# Design review: a minibinder against Geoglobus Pcc1

The starting design is a 76-residue minibinder that lays its first and third helices against the transcription factor Pcc1 from Geoglobus.

Target sequence: MRAKIEISGKKDWLRILKEIFVEKPEDRRSRAKVYLTDEKFVIEIIADDLIALRASVNSYLRLIRACIGTLEVIENG

Starting design: NEIVELFKSLPARIRRKMAGSDPAAAERRLREFLDEYLRELEEAGRRDPRAREPLREFGEQAREWYELAIEQVRRR

Co-folded model of the target and the binder:
């Protein structure tokens, strides 16, 4: 089963996200490819089943929220 | 920025603690380092209270990453 997360935004922020996520530890029930395009930060997830897929997607989204929230404080402060 | 560097360094710090052939020793190092890392995040949140909430959320995710690393070590 597959999911794709694409995030557009500030180039410097996308680079930071890539550096954090490219080495995230993986379990055996899912794998991810993390990369940048010219305009987007992308996570492609392949999971054994729907339960593993939802767990992986939710984990990435929570971390992205924490990172973006921090970057907003730093830039706007 | 100190907080950005804390975030960016997490994966490599975990990978280094996973090294070696003794699973019990690696797990011990991972648990000790998680505690140290969480203290660093808390201290950063005290120095910049505006970031306290997202730093707390990041700490929860870092704990999940350490749990994944520990499971990986146990399977070796």
């Amino acid at each position: 089963m597959r999911a794709k997360i694409e995030i557009s935004g500030k180039k410097d922020w996308l680079r930071i996200l890539k550096e954090i996520f490219v080495e995230k530890p993986e379990d055996r029930r899912s794998r991810a490819k993390v990369y940048l395009t010219d305009e987007k930060f992308v996570i492609e997830i392949i999971a054994d089943d729907l339960i593993a897929l939802r767990a992986s997607v939710n984990s990435y989204l929570r971390l992205i929220r924490a990172c973006i929230g921090t970057l907003e404080v730093i830039e706007n402060g | 920025n100190e907080i950005v560097e804390l975030f960016k360094s997490l994966p490599a710090r975990i990978r280094r603690k996973m090294a070696g052939s003794d699973p019990a020793a690696a797990e011990r190092r991972l648990r000790e380092f998680l505690d140290e890392y969480l203290r660093e995040l808390e201290e950063a949140g005290r120095r910049d209270p505006r970031a306290r909430e997202p730093l707390r959320e990041f700490g929860e995710q870092a704990r999940e990453w350490y749990e994944l690393a520990i499971e990986q070590v146990r399977r070796r």

The binder's Phe7, Phe58 and Trp65 cover a hydrophobic patch that includes the target's Ile20, Leu63, Ala66 and Cys67. Around it, basic residues on binder helix 1 pair with target glutamates, and glutamates on helix 3 pair with target arginines. All structures and outcomes here are computed, and none has been measured.

## Step 1: F58M and E64T

The binder's Phe58 rests on the target's Leu63, Ala66 and Cys67, while Glu64 forms a salt bridge with target Arg62. Replacing them with methionine and threonine is predicted to be very harmful, so the starting design stays. The variant has no reliable placement on the target. Losing the central ring, the charge pair or both could be responsible.

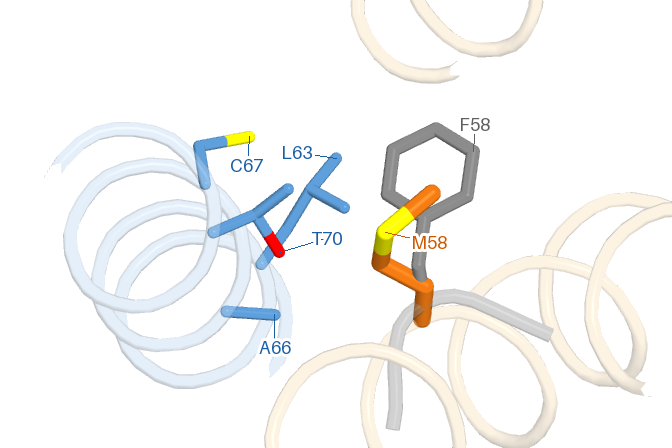
F58M beside target Leu63, Ala66 and Cys67, with the old side chain in gray, the new one in orange and target residues in blue. These views use one predicted model apiece and draw its polar contacts as dashes; only those that persist from model to model count as bonds in the text.

## Step 2: Q61V and W65I

Branched aliphatic residues replace Gln61, which touches target Arg62 and Leu63, and Trp65, which spans target Ile20, Lys24, Pro25 and Leu63. The variant badly underperforms in silico and is dropped. Its binding mode is uncertain. Isoleucine probably cannot cover the same surface as tryptophan, though Q61V may share the blame.

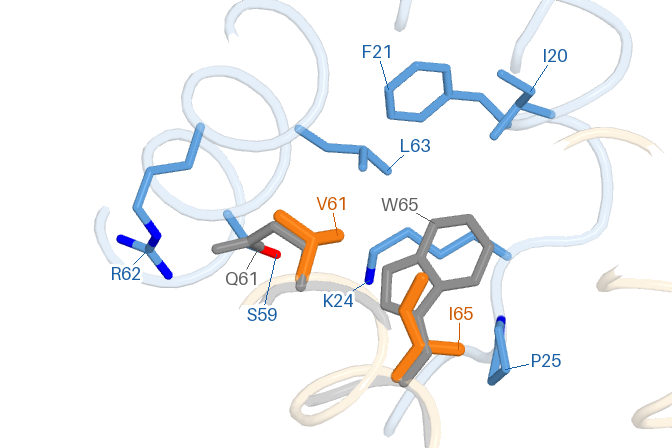
W65I and Q61V overlaid on the earlier pose, near target Ile20, Pro25, Arg62 and Leu63.

## Step 3: R15L and W65Y

Arg15, the salt-bridge partner of target Glu23, becomes leucine, and Trp65, lying between target Pro25 and Leu63, becomes tyrosine. The pair is expected to reduce affinity and is not kept. No dependable complex emerges. The setback is smaller than in step 2, perhaps because tyrosine remains aromatic, but the accompanying mutations differ.

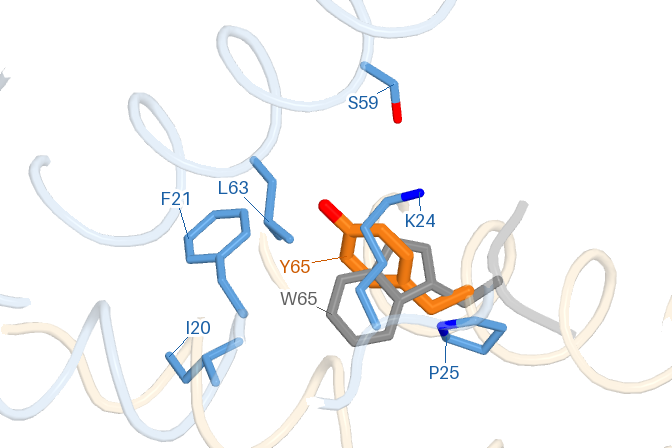
W65Y overlaid on the earlier pose, near target Ile20, Lys24, Pro25 and Leu63.

## Step 4: S21E and P54R

Ser21 lies in a binder loop without a lasting target contact, whereas Pro54 sits against target Ala66, Gly69 and Thr70. Making both charged is predicted to be highly harmful, and the starting design stands. The variant cannot be placed with confidence. Arginine may be a poor match for this small, uncharged patch.

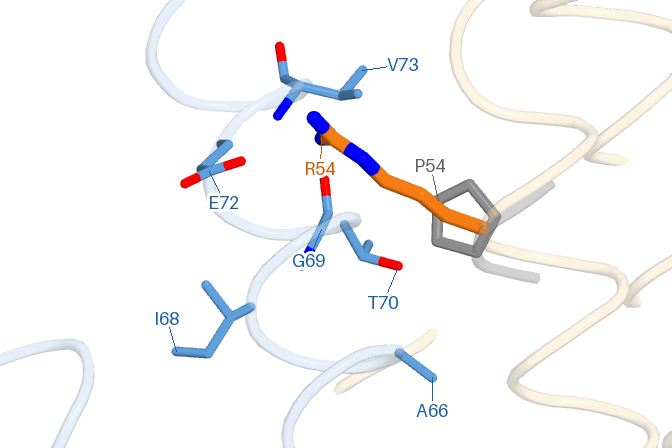
P54R overlaid on the earlier pose, facing target Ala66, Gly69, Thr70 and Val73.

## Step 5: N1M and K8H

At the binder's N-terminal end, Asn1 touches target Ile74 and Lys8 pairs with target Glu19. With methionine and histidine there, the design underperforms by a wide margin in silico and is set aside. Its position on the target is unresolved. Histidine, shorter than lysine and mostly neutral, would probably give up the salt bridge, although N1M is not tested separately.

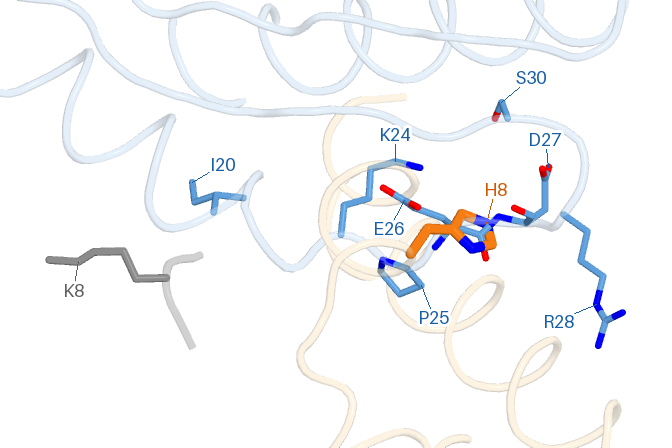
K8H overlaid on the earlier pose, with target Ile20, Lys24, Pro25 and Glu26.

## Step 6: P54F and Q61E

Phenylalanine replaces Pro54 over target Ala66, Gly69 and Thr70, and glutamate replaces Gln61 beside target Arg62 and Leu63. Together they are expected to enhance affinity, making this the best design so far.

Phe54 keeps the proline's contacts and also reaches target Val73. Glu61 retains its neighbours while adding a salt bridge to target Arg62 and a hydrogen bond to target Ser59. The target's alanine and glycine likely leave room for a ring, and a carboxylate suits the nearby arginine. Either mutation could account for the gain.

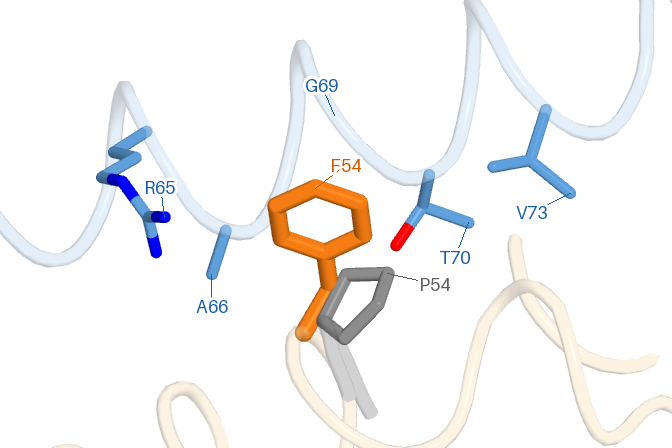
P54F with target Ala66, Gly69, Thr70 and Val73.

## Step 7: F7L and P11G

Two residues on binder helix 1 shrink: Phe7, which contacts target Ile20, Cys67 and Thr70, and Pro11, which contacts target Ile20 and Glu23. In silico, the variant far outperforms the best design so far, and both mutations carry forward.

Leu7 retains only target Thr70, and Gly11 just grazes target Glu23, so the contacts do not explain the gain. Removing a proline from within the helix, or trimming bulk, may let the binder seat more comfortably.

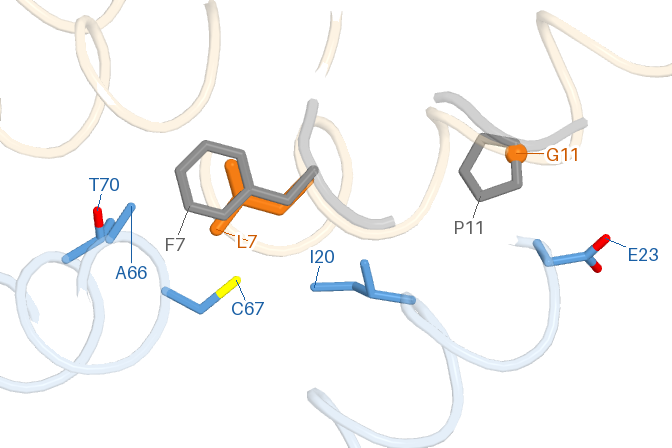
F7L and P11G with target Ile20, Glu23, Cys67 and Thr70.

## Step 8: E57Y and W65I

Glu57 forms a salt bridge with target Arg65, and the binder's Trp65 now lies against target Ile20, Phe21, Lys24, Pro25 and Leu63. Substituting tyrosine and isoleucine is expected to reduce affinity sharply, and neither is adopted.

The binder shifts on the target. Tyr57 offers target Arg65 a hydrogen bond in place of the charge pair, and Ile65 reaches only target Pro25. Together with steps 2 and 3, this suggests that the site needs tryptophan's broad ring.

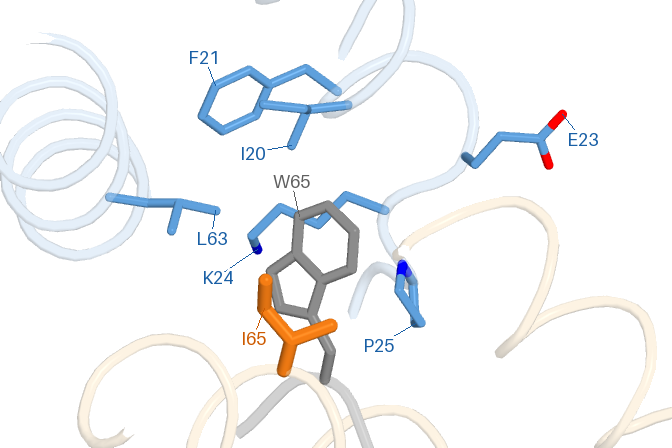
W65I with target Ile20, Phe21, Lys24, Pro25 and Leu63.

## Step 9: R15S and A51V

Serine takes the place of Arg15, paired with target Glu23, and valine that of Ala51, next to target Val73. This combination is predicted to be severely harmful and is discarded. No convincing binding mode remains. Serine cannot keep the salt bridge, and valine may crowd the target or weaken its own helix.

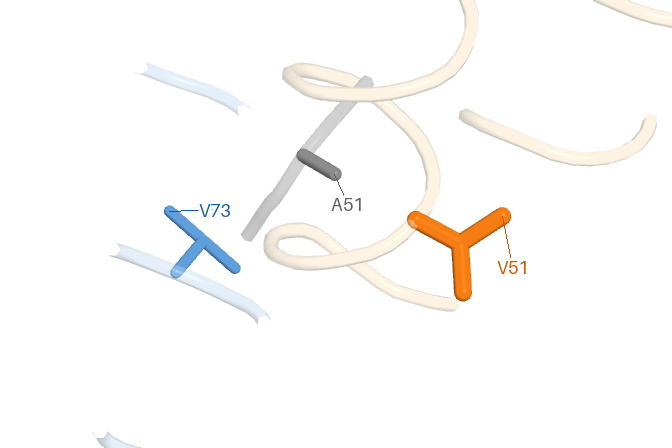
A51V overlaid on the earlier pose, beside target Val73.

## Step 10: I3Y and K8T

On binder helix 1, Ile3 touches target Ile74, while Lys8 runs along target Ile16 and pairs with target Glu19. A large reduction in affinity is expected from tyrosine and threonine here, so the step 7 design stays.

Tyr3 contacts target Thr70 and Ile74. Thr8 still meets target Glu19 but loses the salt bridge and the Ile16 contact. On helix 3, Phe54 parts from target Thr70 and Val73, and Phe58 from target Ala66. The bulky tyrosine may be prying this central packing apart.

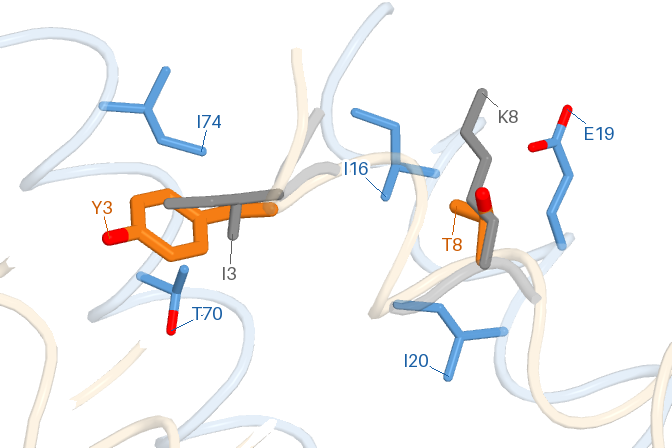
K8T and I3Y with target Ile16, Glu19, Thr70 and Ile74.

## Step 11: G11A and F58P

Gly11, in faint contact with target Glu23, becomes alanine, and Phe58, seated on target Leu63, Ala66 and Cys67, becomes proline. The result greatly underperforms in silico and is rejected. The complex is too uncertain to read contacts from. Proline is the likelier cause, since it removes the ring and tends to disrupt helices.

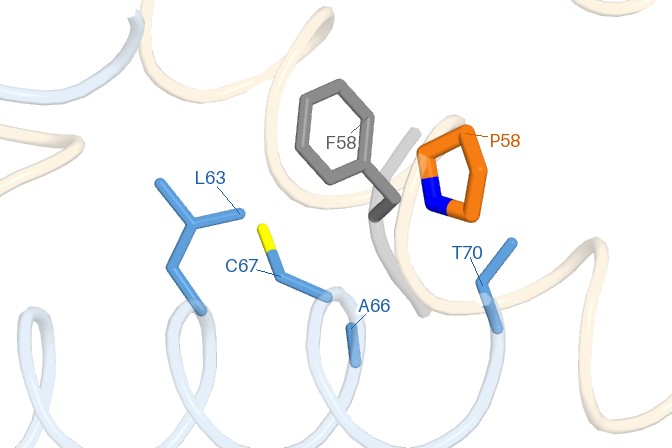
F58P overlaid on the earlier pose, facing target Leu63, Ala66 and Cys67.

## Step 12: R15L and L68V

This step puts leucine at Arg15, the partner of target Glu23, and valine at Leu68, which leans on target Asp27. It is predicted to be very harmful, leaving the best design so far unchanged. The binder finds no well-defined position. Every variant lacking Arg15 shares that fate, which suggests its salt bridge matters, though each carries another mutation.

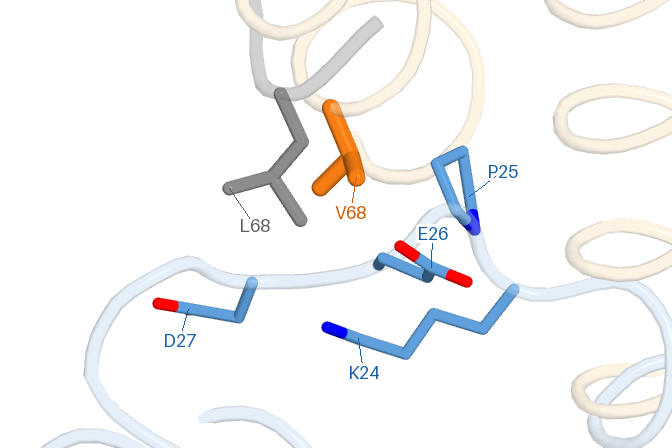
L68V overlaid on the earlier pose, near target Pro25, Glu26 and Asp27.

## Step 13: D48N and Q72N

Asp48, in a binder loop, brushes target Val73, and Gln72, on helix 3, brushes target Glu26. Changing both to asparagine is predicted to be helpful, and the variant becomes the best design so far.

Asn48 remains a marginal contact, while Asn72 makes a hydrogen bond to the backbone of target Glu26. The shorter amide seems to fit this target loop, although removing the charge at binder position 48 may also contribute.

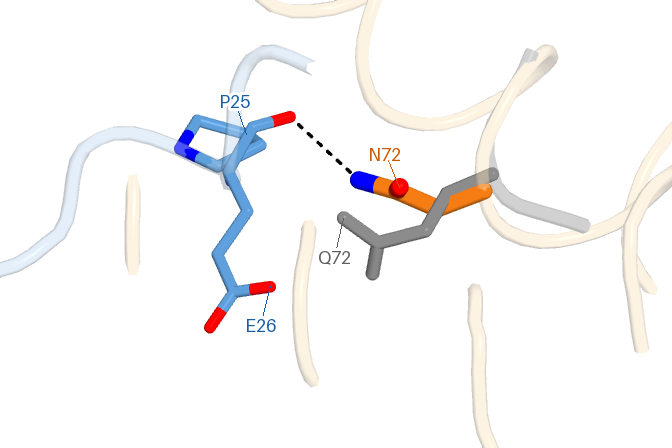
Q72N with target Pro25 and Glu26.

## Step 14: V4R and L68A

Val4, against target Ile16, grows to arginine, and Leu68, against target Asp27, shrinks to alanine. These mutations are expected to reduce affinity greatly and are not carried forward.

Arg4 keeps target Ile16 and forms salt bridges with target Asp12 and Glu75, while Ala68 has no stable partner. The binder's Leu7, Arg50 and Leu55 gain contacts, but Asn1 and Ala51 lose theirs and Lys8 loses its bridge to target Glu19. The new charge pairs apparently do not repay these losses.

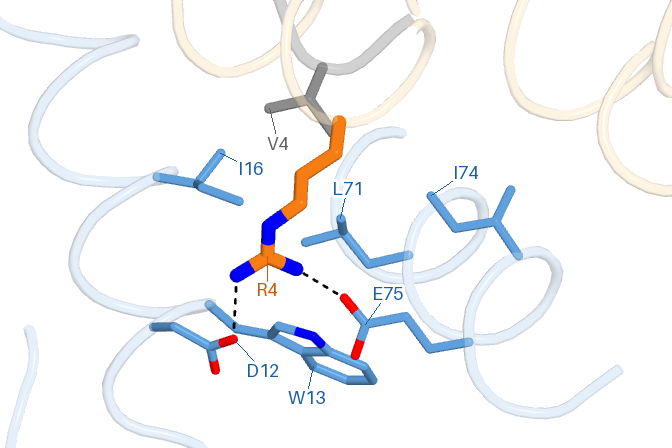
V4R with target Asp12, Ile16 and Glu75.

## Step 15: G11D and N72Y

Aspartate replaces Gly11, close to target Glu23, and tyrosine replaces Asn72, bonded to the backbone of target Glu26. The design underperforms heavily in silico and is dropped. Its docking is unreliable. Aspartate may repel the target glutamate, and tyrosine probably cannot reproduce the short backbone bond.

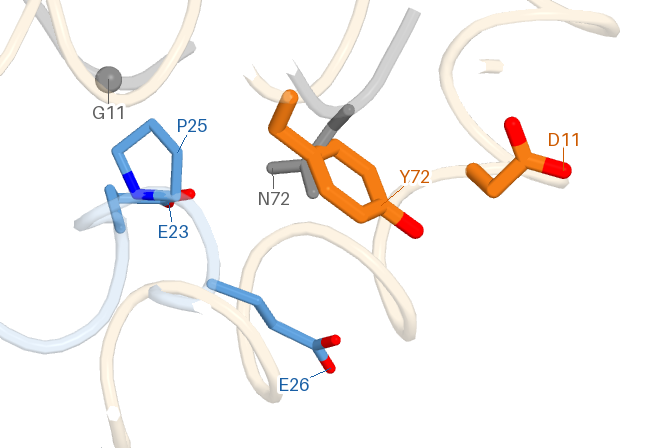
N72Y and G11D overlaid on the earlier pose, with target Glu23, Pro25 and Glu26.

## Step 16: I3V and N72L

Ile3, touching target Ile74, becomes valine, and Asn72, hydrogen-bonded to target Glu26, becomes leucine. The pair is predicted to be strongly harmful and is not kept.

Val3 still meets target Ile74, though binder Asn1 no longer does, and Leu72 only skims target Pro25 and Glu26. The binder's Arg50, Trp65 and Leu68 gain contacts without rescuing the design. The lost hydrogen bond is a plausible cause, but I3V cannot be excluded.

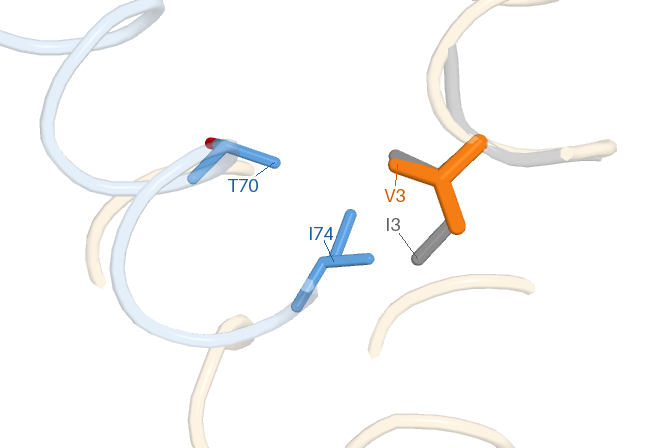
I3V with target Thr70 and Ile74.

## The resulting design

The overall best is the step 13 design, carrying F7L, P11G, D48N, P54F, Q61E and Q72N. It far outperforms the start in silico, and its interface is predicted with confidence.

Final sequence: NEIVELLKSLGARIRRKMAGSDPAAAERRLREFLDEYLRELEEAGRRNPRAREFLREFGEEAREWYELAIENVRRR

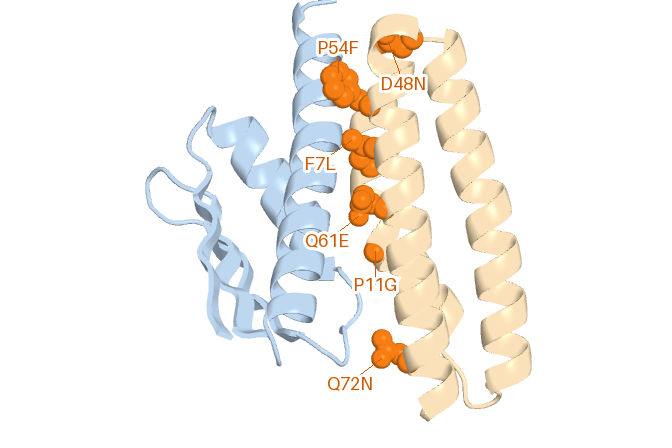
The final complex, with the target in pale blue, the binder in pale orange and side chains that differ from the start as orange spheres.

## What this target wants from a binder

Because the mutations come in pairs, preferences at single positions are inferences. The predictions favor an aromatic core on binder helix 3: Phe54 over target Ala66, Gly69, Thr70 and Val73, Phe58 against target Leu63 and Cys67, and Trp65 reaching across target Ile20, Pro25 and Leu63.

Around that core, they favor complementary charges. The binder's Lys8 and Arg15 meet target Glu19 and Glu23, its Glu57 meets target Arg65, and its Glu61 and Glu64 engage target Arg62 and Ser59. Leu68 and the short amide of Asn72 suit the target loop at Asp27 and Glu26. On binder helix 1, Leu7 with Gly11 is preferred to phenylalanine with proline.

The predictions argue against replacing the binder's Phe58 or Trp65, removing its established salt bridges, shortening Leu68, or putting a hydrophobic residue at position 72. Extra contacts at the rim are not enough to improve a design when existing ones are lost.